The binder covered an exposed β-strand of the target, a putative bacterial plasmid mobilisation protein, together with a neighbouring hydrophobic surface rich in phenylalanine and leucine. In the starting design, an 83-residue minibinder, the first strand paired with that target strand and the first helix lay across the hydrophobic side chains.

Target sequence: MTGRGSIRHNNRSFSATNVDRSRSGQNVTFCNEDLKKVYHELFDEALAAYNAKKKKTRDKIPDYYEHIRQSKQEKLFHEAIFQIGNLTDCGCGSPGGERAAAALKEFAESFQERNPHLRVFNMVLHMDEATPHLHVDFVPVATEQSRGLSTRVSMKQALKQQGFEGLGRKQSGMESLDGTGERSPNGNRPGARV

Starting binder sequence: MSEEEALLEFLARELEELARKVGNYAPVRLRSSDGKYLYAAVSPSGAVVVAQVAEPFPYLESEEAMRELNRRLVEELKKLEEE

Modelled complex:
Amino acid sequence: MTGRGSIRHNNRSFSATNVDRSRSGQNVTFCNEDLKKVYHELFDEALAAYNAKKKKTRDKIPDYYEHIRQSKQEKLFHEAIFQIGNLTDCGCGSPGGERAAAALKEFAESFQERNPHLRVFNMVLHMDEATPHLHVDFVPVATEQSRGLSTRVSMKQALKQQGFEGLGRKQSGMESLDGTGERSPNGNRPGARV
Amino acid sequence: MSEEEALLEFLARELEELARKVGNYAPVRLRSSDGKYLYAAVSPSGAVVVAQVAEPFPYLESEEAMRELNRRLVEELKKLEEE
Repeated sequence: MTGRGSIRHNNRSFSATNVDRSRSGQNVTFCNEDLKKVYHELFDEALAAYNAKKKKTRDKIPDYYEHIRQSKQEKLFHEAIFQIGNLTDCGCGSPGGERAAAALKEFAESFQERNPHLRVFNMVLHMDEATPHLHVDFVPVATEQSRGLSTRVSMKQALKQQGFEGLGRKQSGMESLDGTGERSPNGNRPGARV
Repeated sequence: MSEEEALLEFLARELEELARKVGNYAPVRLRSSDGKYLYAAVSPSGAVVVAQVAEPFPYLESEEAMRELNRRLVEELKKLEEE
């Protein structure tokens, strides 16, 4: 018997026609949804099914958003900020900056289709600062899970369900930087190598 | 499999084609809702540099701090590509 648990609503395409021309007049908003409403959309059905199996009220989860907010293992959402180049070659208003902005718009419009398990709820291209950059805020969603909610927040499982198991790329390691961007005495991992 | 390794694979996939298409590096930062950061940069050739910034650094939410960290990541990436 084949299970169902695919999250079809995570396959949204975004269009700049929903653009919010903020007070800056330069930012492009592709998506701006309320996170708590997104949590209800994503998890209410699975939560109800989970709670229906619990005999004792103390074993039920009354509010999944609050449950995740208090979690030590998962976070409510993640933000990825994508950029191309730097100020010297891709500053806003320059030819390189215009190419970077165009590439980022295209990237934004297909992001959700590439990432069905990363439910985007806020996505904005910033053009009113030194370099074009795209903010993508998302909830990592795992489907068809056998423990807990059948659809639940899980960064590791969401990535695994998109085929990312952590086997195919070398990295030089991680650096710990202090509040000025300088290397911290406590963080001396080497940089990534390929 | 570690979550960080999977995250780096995801970020590299998202950025490699973009960096290659434009012929430029593509820095990214990932922040969870608890304020932790992961910085990475990808070159057009697919080389990757990663840094994790210890929380809390409020100035890292400014454009000036972000530009400086991106500049440092790009410098490390250029060193790797020269090897």

All structures and effects on binding were computed predictions, and none was measured. Each round made one substitution in the template, meaning the best design up to that point.

Round 1 tested L8H in the binder's first helix, and the variant came out behind in the prediction. Leu8 had only grazed target Gln171, whereas the histidine rested against target Met174. Binder Tyr25 lost contacts with target Gly85 and Asn86. Histidine is more polar and less helix-favouring than leucine, which may have mattered more than the contact it gained. The starting design remained the template.

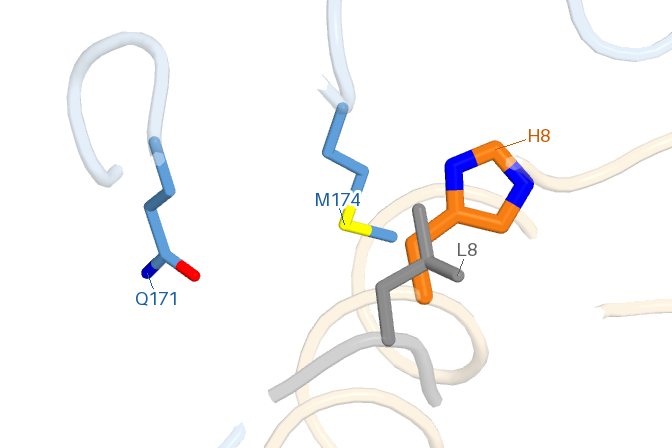
L8H is shown with the old side chain in gray, the new one in orange, and target Gln171 and Met174 in blue. Throughout, dashed lines are the polar contacts of just the one model drawn; the description keeps to bonds found in a majority of the models.

In round 2, E4K left predicted affinity essentially unchanged. Neither glutamate nor lysine made a persistent target contact from this site early in the first helix, consistent with its tolerance of a charge reversal. Like every substitution that made no appreciable difference, it was not carried forward.

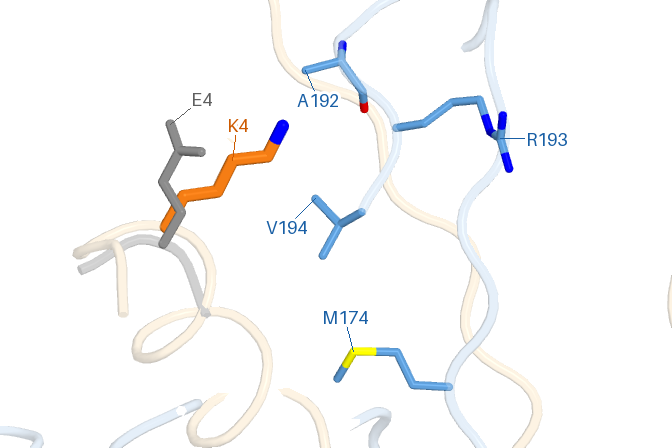
E4K is shown with target Met174, Ala192, Arg193 and Val194.

Round 3 introduced E83Q at the binder's C-terminus, and the variant came out about level in the prediction. The residue had no lasting contact with the target as either an acid or an amide.

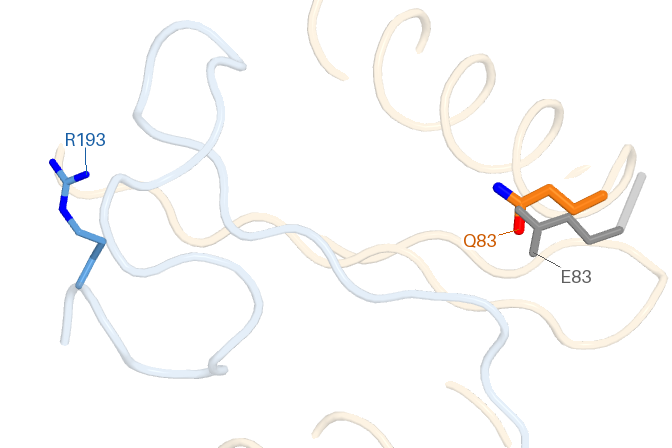
E83Q is shown with target Arg193.

Round 4 tested E9D in the first helix, with little change in predicted binding. Glu9 had lain against target Phe164 and hydrogen-bonded to the backbone of target Glu165 and Gly166. The shorter aspartate kept the Phe164 and Glu165 interactions and touched Gly166 without bonding to it. Binder Ala6 lost its contact with target Phe164, at no evident cost.

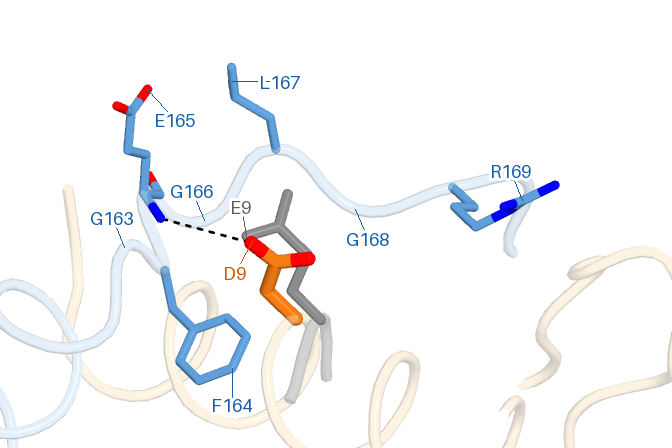
E9D is shown with the target loop from Gly163 to Arg169.

In round 5, A12T gave a comparable predicted binder. Ala12, in the first helix, had touched target Arg169, while threonine found no regular partner. The salt bridge from binder Arg31 to target Glu79 also disappeared, suggesting that neither interaction was essential.

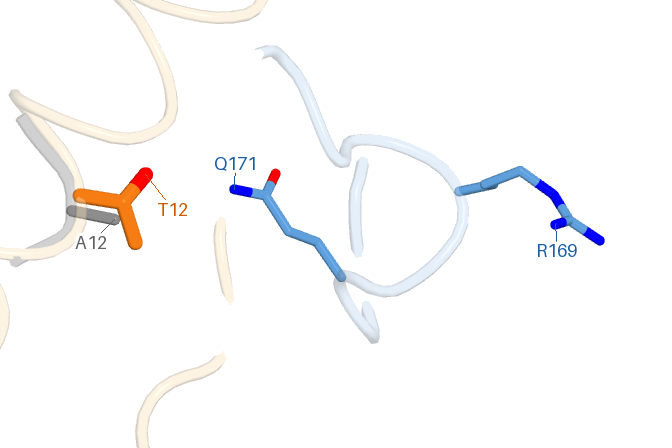
A12T is shown with target Arg169 and Gln171.

Round 6 placed M66F in the second helix, and predicted affinity stayed about the same. Methionine had brushed target Gln83, whereas phenylalanine settled against target Ile81 as the binder moved. Binder Tyr25 lost the same contacts as in round 1, so their loss alone was unlikely to explain that earlier result.

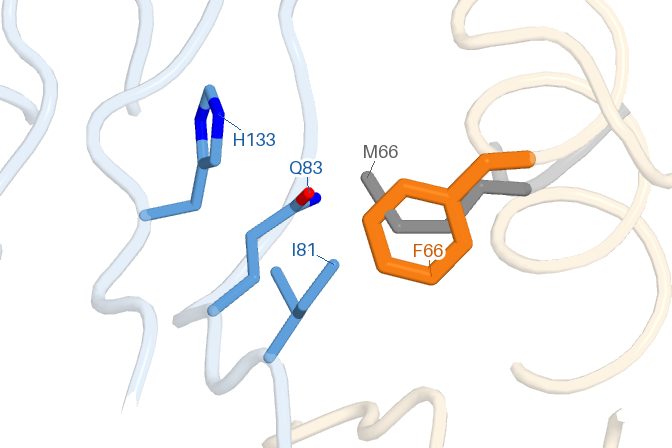
M66F is shown with target Ile81, Gln83 and His133.

Round 7 tested V50Y in the third strand, and predicted binding improved. Valine had rested on target Met174. With the binder repositioned, Tyr50 lay against target Glu175 and Ser176 and formed main-chain hydrogen bonds with target Glu175 and Leu177. Elsewhere, binder Arg31 gained a hydrogen bond to target His78, and binder Ser33 bonded to target Glu74 and His78, while binder Phe10 left target Phe111. Because the new bonds at position 50 involved the backbone, the tyrosine probably helped indirectly, its broad ring favouring strand pairing with this second target segment. The V50Y design became the template.

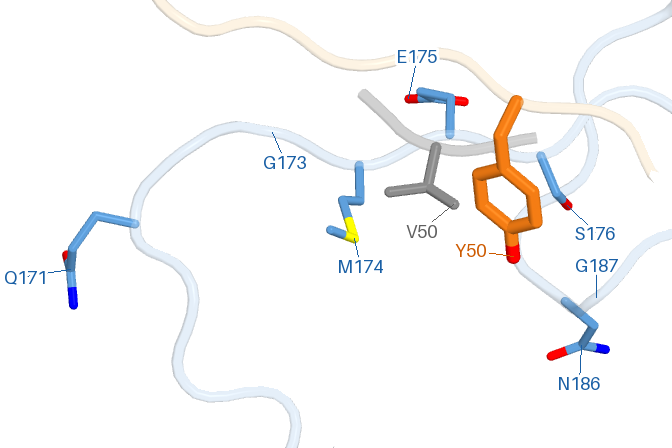
V50Y is shown with target residues including Met174, Glu175 and Ser176.

In round 8, V28P in the first strand made a poorer predicted binder and was discarded. Valine had contacted target Phe82, and proline did not. The binder shifted, losing the main-chain bonds from its Tyr25 to target Gly85 and from its Pro27 to target Gln83. Proline lacks an amide hydrogen and restricts the backbone, so it plausibly distorted the paired strand in a way that new contacts from the first helix could not offset.

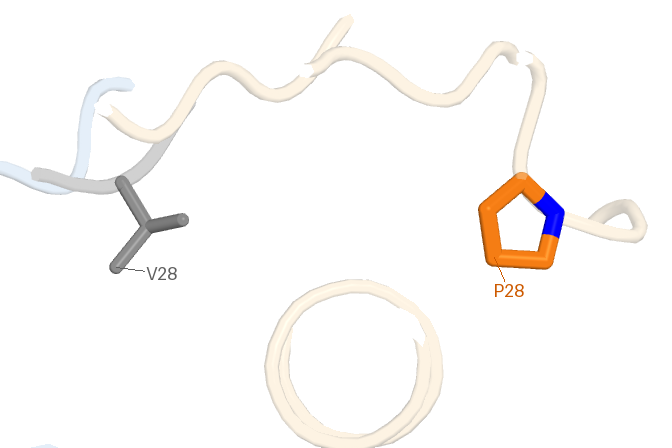
V28P is shown with the old binder superimposed on the new pose and no target residue near enough to draw.

Round 9 introduced K36W in the second strand, and predicted affinity was far lower. Neither side chain engaged the target consistently, so direct contacts did not explain the drop. The binder moved, parting its Leu30 from target Phe138 and breaking hydrogen bonds to target His78 and Glu74, while its first helix gained contacts. The bulky indole may have disturbed the binder's own fold. The template kept Lys36.

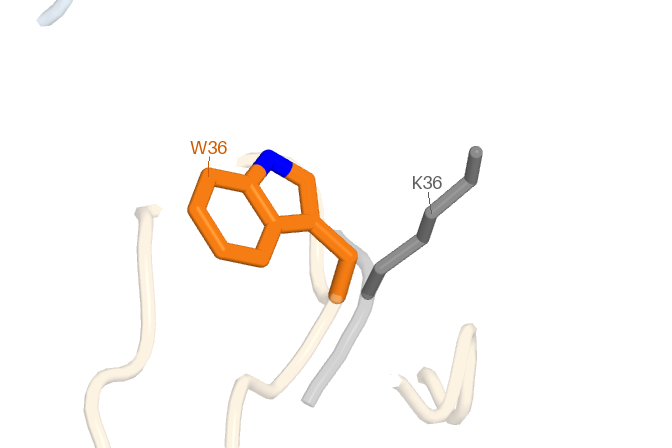
K36W is shown with the old binder overlaid on the new pose and no target residue within drawing range.

Round 10 tested L7R in the first helix, which reduced predicted binding. Leucine had nestled against target Met155 and Leu159, while arginine retained only Met155 and the binder shifted. A charged group was probably a poor match for this nonpolar face of a target helix, and Leu7 was kept.

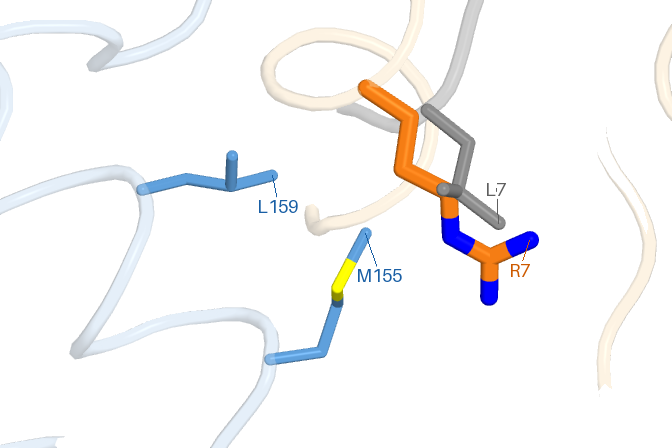
L7R is shown with target Met155 and Leu159.

In round 11, V22S at the end of the first helix had no appreciable effect on predicted affinity. Serine touched target Ile84 as valine had, despite being smaller and polar. Binder Ala51 gained a contact with target Leu177, and binder Ser33 lost its hydrogen bonds to target Glu74 and His78.

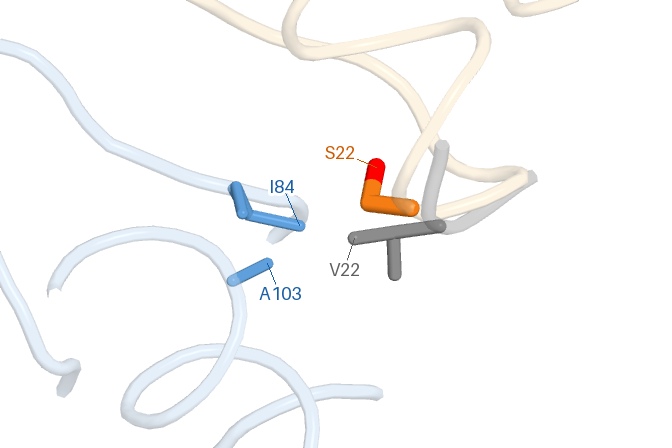
V22S is shown with target Ile84 and Ala103.

Round 12 placed R72V in the second helix, and the variant fell behind the template in the prediction. Arginine had hydrogen-bonded to the backbone of target Thr180, which the short, nonpolar valine side chain could not do, and the binder moved. The bonds from binder Ser33 were lost too, but that had been tolerated in round 11, leaving the missing arginine interaction as the likelier cause. Arg72 was retained.

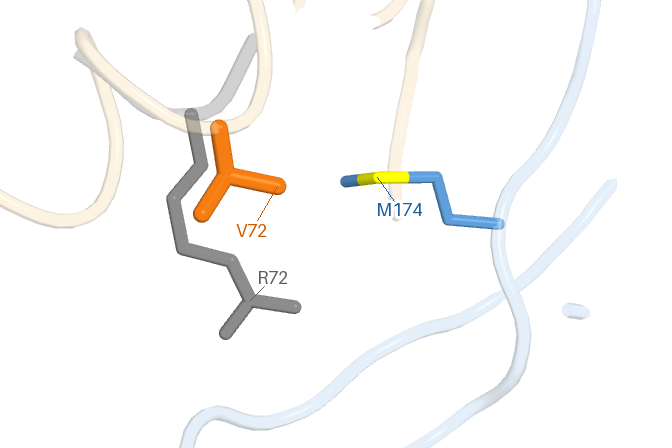
R72V is shown with target Met174, the old binder being superimposed on the new pose.

Round 13 tested P27I in the first strand, and predicted affinity was higher. Isoleucine preserved the main-chain bond to target Gln83 but gave up proline's packing against target Gln83 and Ile84, so local contacts did not account for the gain. As the binder resettled, its Gln52 formed a main-chain bond with target Leu177, its Val53 met the same leucine, and its Glu63 reached target Ala130. The bonds from binder Ser33 again disappeared. Replacing proline with a β-branched residue may have relaxed the sheet and allowed closer pairing along the third strand. The design carrying P27I+V50Y became the template.

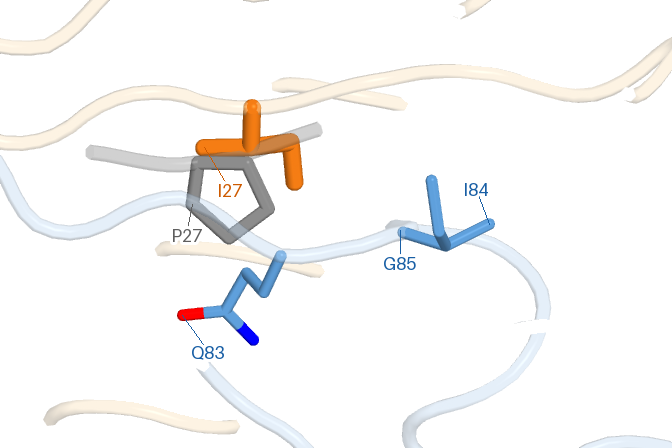
P27I is shown with target Gln83, Ile84 and Gly85.

In round 14, N70S in the second helix came out roughly even with the new template in the prediction. Asparagine had made only glancing contact with target Gln83, and serine sat against target Asn86 instead. This exchange of polar neighbours appeared to matter little.

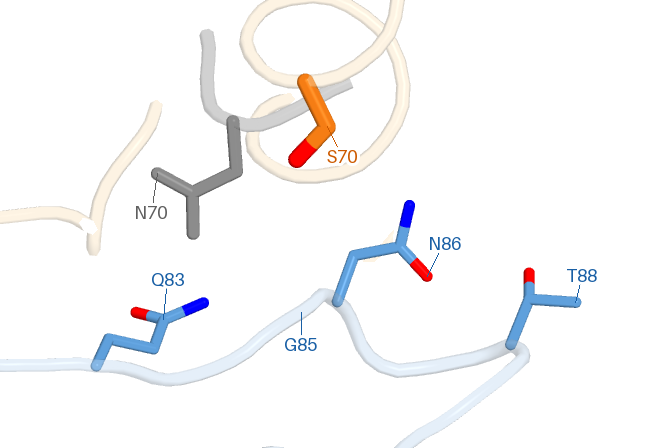
N70S is shown with target Gln83, Gly85, Asn86 and Thr88.

Round 15 introduced R13E in the first helix, leaving predicted binding much as before. Glutamate kept arginine's contact with target Phe164 and added one with target Arg169 as the binder shifted. Both side chains can offer methylene groups to an aromatic ring, which may explain why either charge was tolerated.

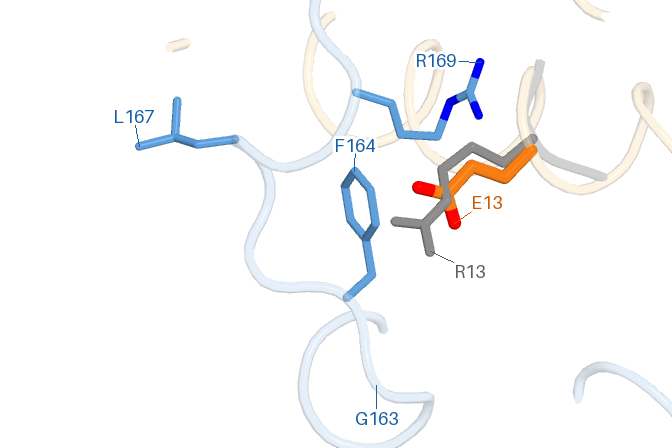
R13E is shown with target Gly163, Phe164, Leu167 and Arg169.

Round 16 tested S32D at the end of the first strand, and predicted affinity was similar. Serine had scarcely reached target Lys75. Aspartate formed no lasting contact with that lysine, so the added negative charge yielded no salt bridge.

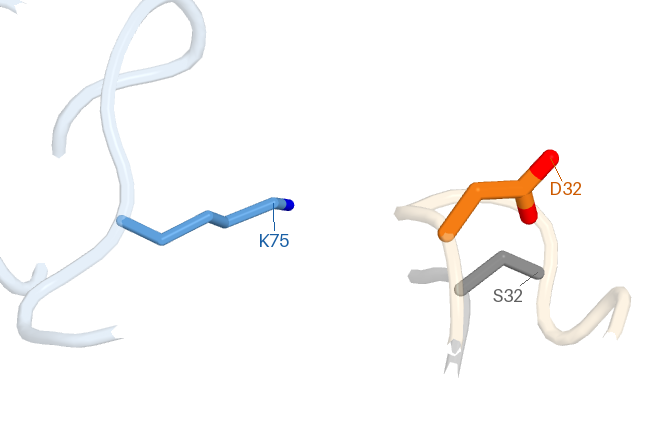
S32D is shown with target Lys75.

In round 17, N24T in the loop after the first helix produced neither a clearly better nor a clearly poorer predicted binder. Asparagine had skimmed target Ile84, and threonine skimmed target Ile84 and Gly85. Although the binder moved, the position stayed at the margin of the interface.

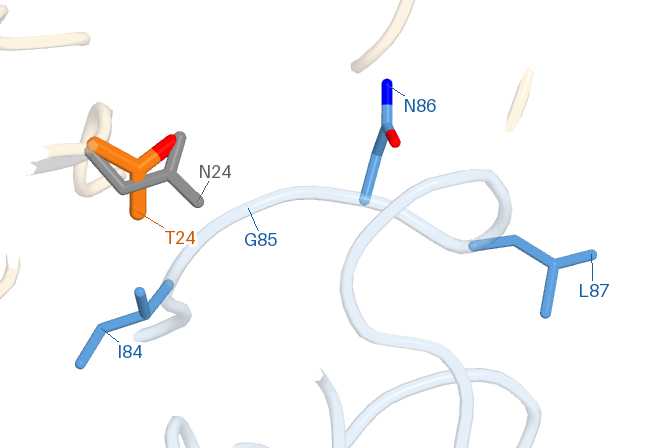
N24T is shown with target Ile84, Gly85, Asn86 and Leu87.

Round 18 placed A26L in the first strand, and predicted binding was reduced. Alanine had lightly touched target Gln83 and Ile84. Leucine made firmer contact with target Ile84, but binder Leu18 lost its own contact with that residue as the binder shifted. The larger side chain may have crowded the helix away, outweighing new interactions of binder Arg31 and Ser33 with target Glu79 and Phe77, respectively. Ala26 was kept.

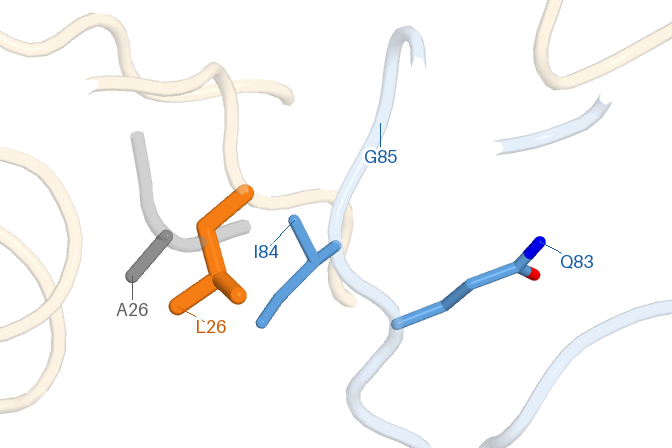
A26L is shown with target Gln83, Ile84 and Gly85.

The best design overall was P27I+V50Y, which came out far ahead of the starting design in the prediction and had a confidently modelled interface.

Final binder sequence: MSEEEALLEFLARELEELARKVGNYAIVRLRSSDGKYLYAAVSPSGAVVYAQVAEPFPYLESEEAMRELNRRLVEELKKLEEE

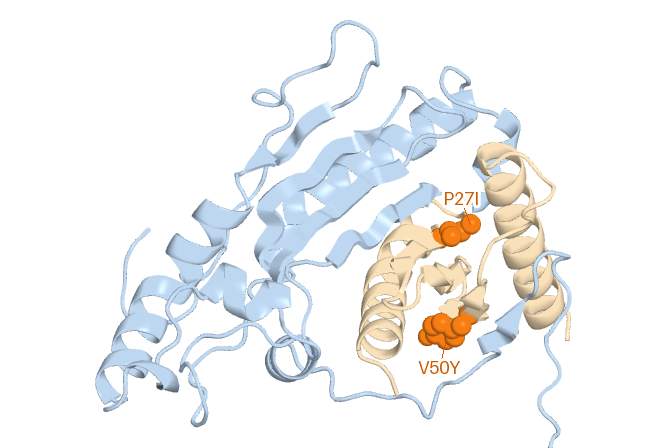
The whole final complex is shown with the target in pale blue, the binder in pale orange, and the side chains introduced by P27I+V50Y as orange spheres.

Taken together, the predictions favoured a binder that paired its backbone with two separate target segments. Binder Tyr25, Ile27 and Arg29 bonded to target Gly85, Gln83 and Ile81, respectively, while binder Tyr50 and Gln52 paired with the target strand from Glu175 to Leu177. Isoleucine was preferred to proline at binder position 27, and tyrosine to valine at position 50, apparently because they supported this pairing. Valine at position 28, facing target Phe82, and a small alanine at position 26 each did better than the one alternative tried.

The favoured design also presented hydrophobic side chains along its first helix. Binder Leu7 met target Phe138 and Met155, binder Phe10 met target Leu159 and Phe164, binder Leu11 and Leu15 covered target Phe82, and binder Leu18 lay against target Ile84, Ala103 and Phe107. Binder Glu14 and Lys21 added salt bridges to target Arg114 and Glu106. Of these binder positions only 7 was varied, so the roles of the others rested on the modelled structure alone. In the second helix, the predictions favoured a long hydrogen-bond donor, Arg72, reaching the target backbone at Thr180 and Gly181.

The substitutions to avoid, according to the predictions, were arginine at binder position 7, histidine at 8, leucine at 26, proline at 28, valine at 72 and especially tryptophan at 36, even though that site made no lasting target contact. Changes of charge at binder positions 4, 13, 32 and 83 were tolerated but brought no benefit, whereas both gains in predicted affinity came with added backbone pairing to the target.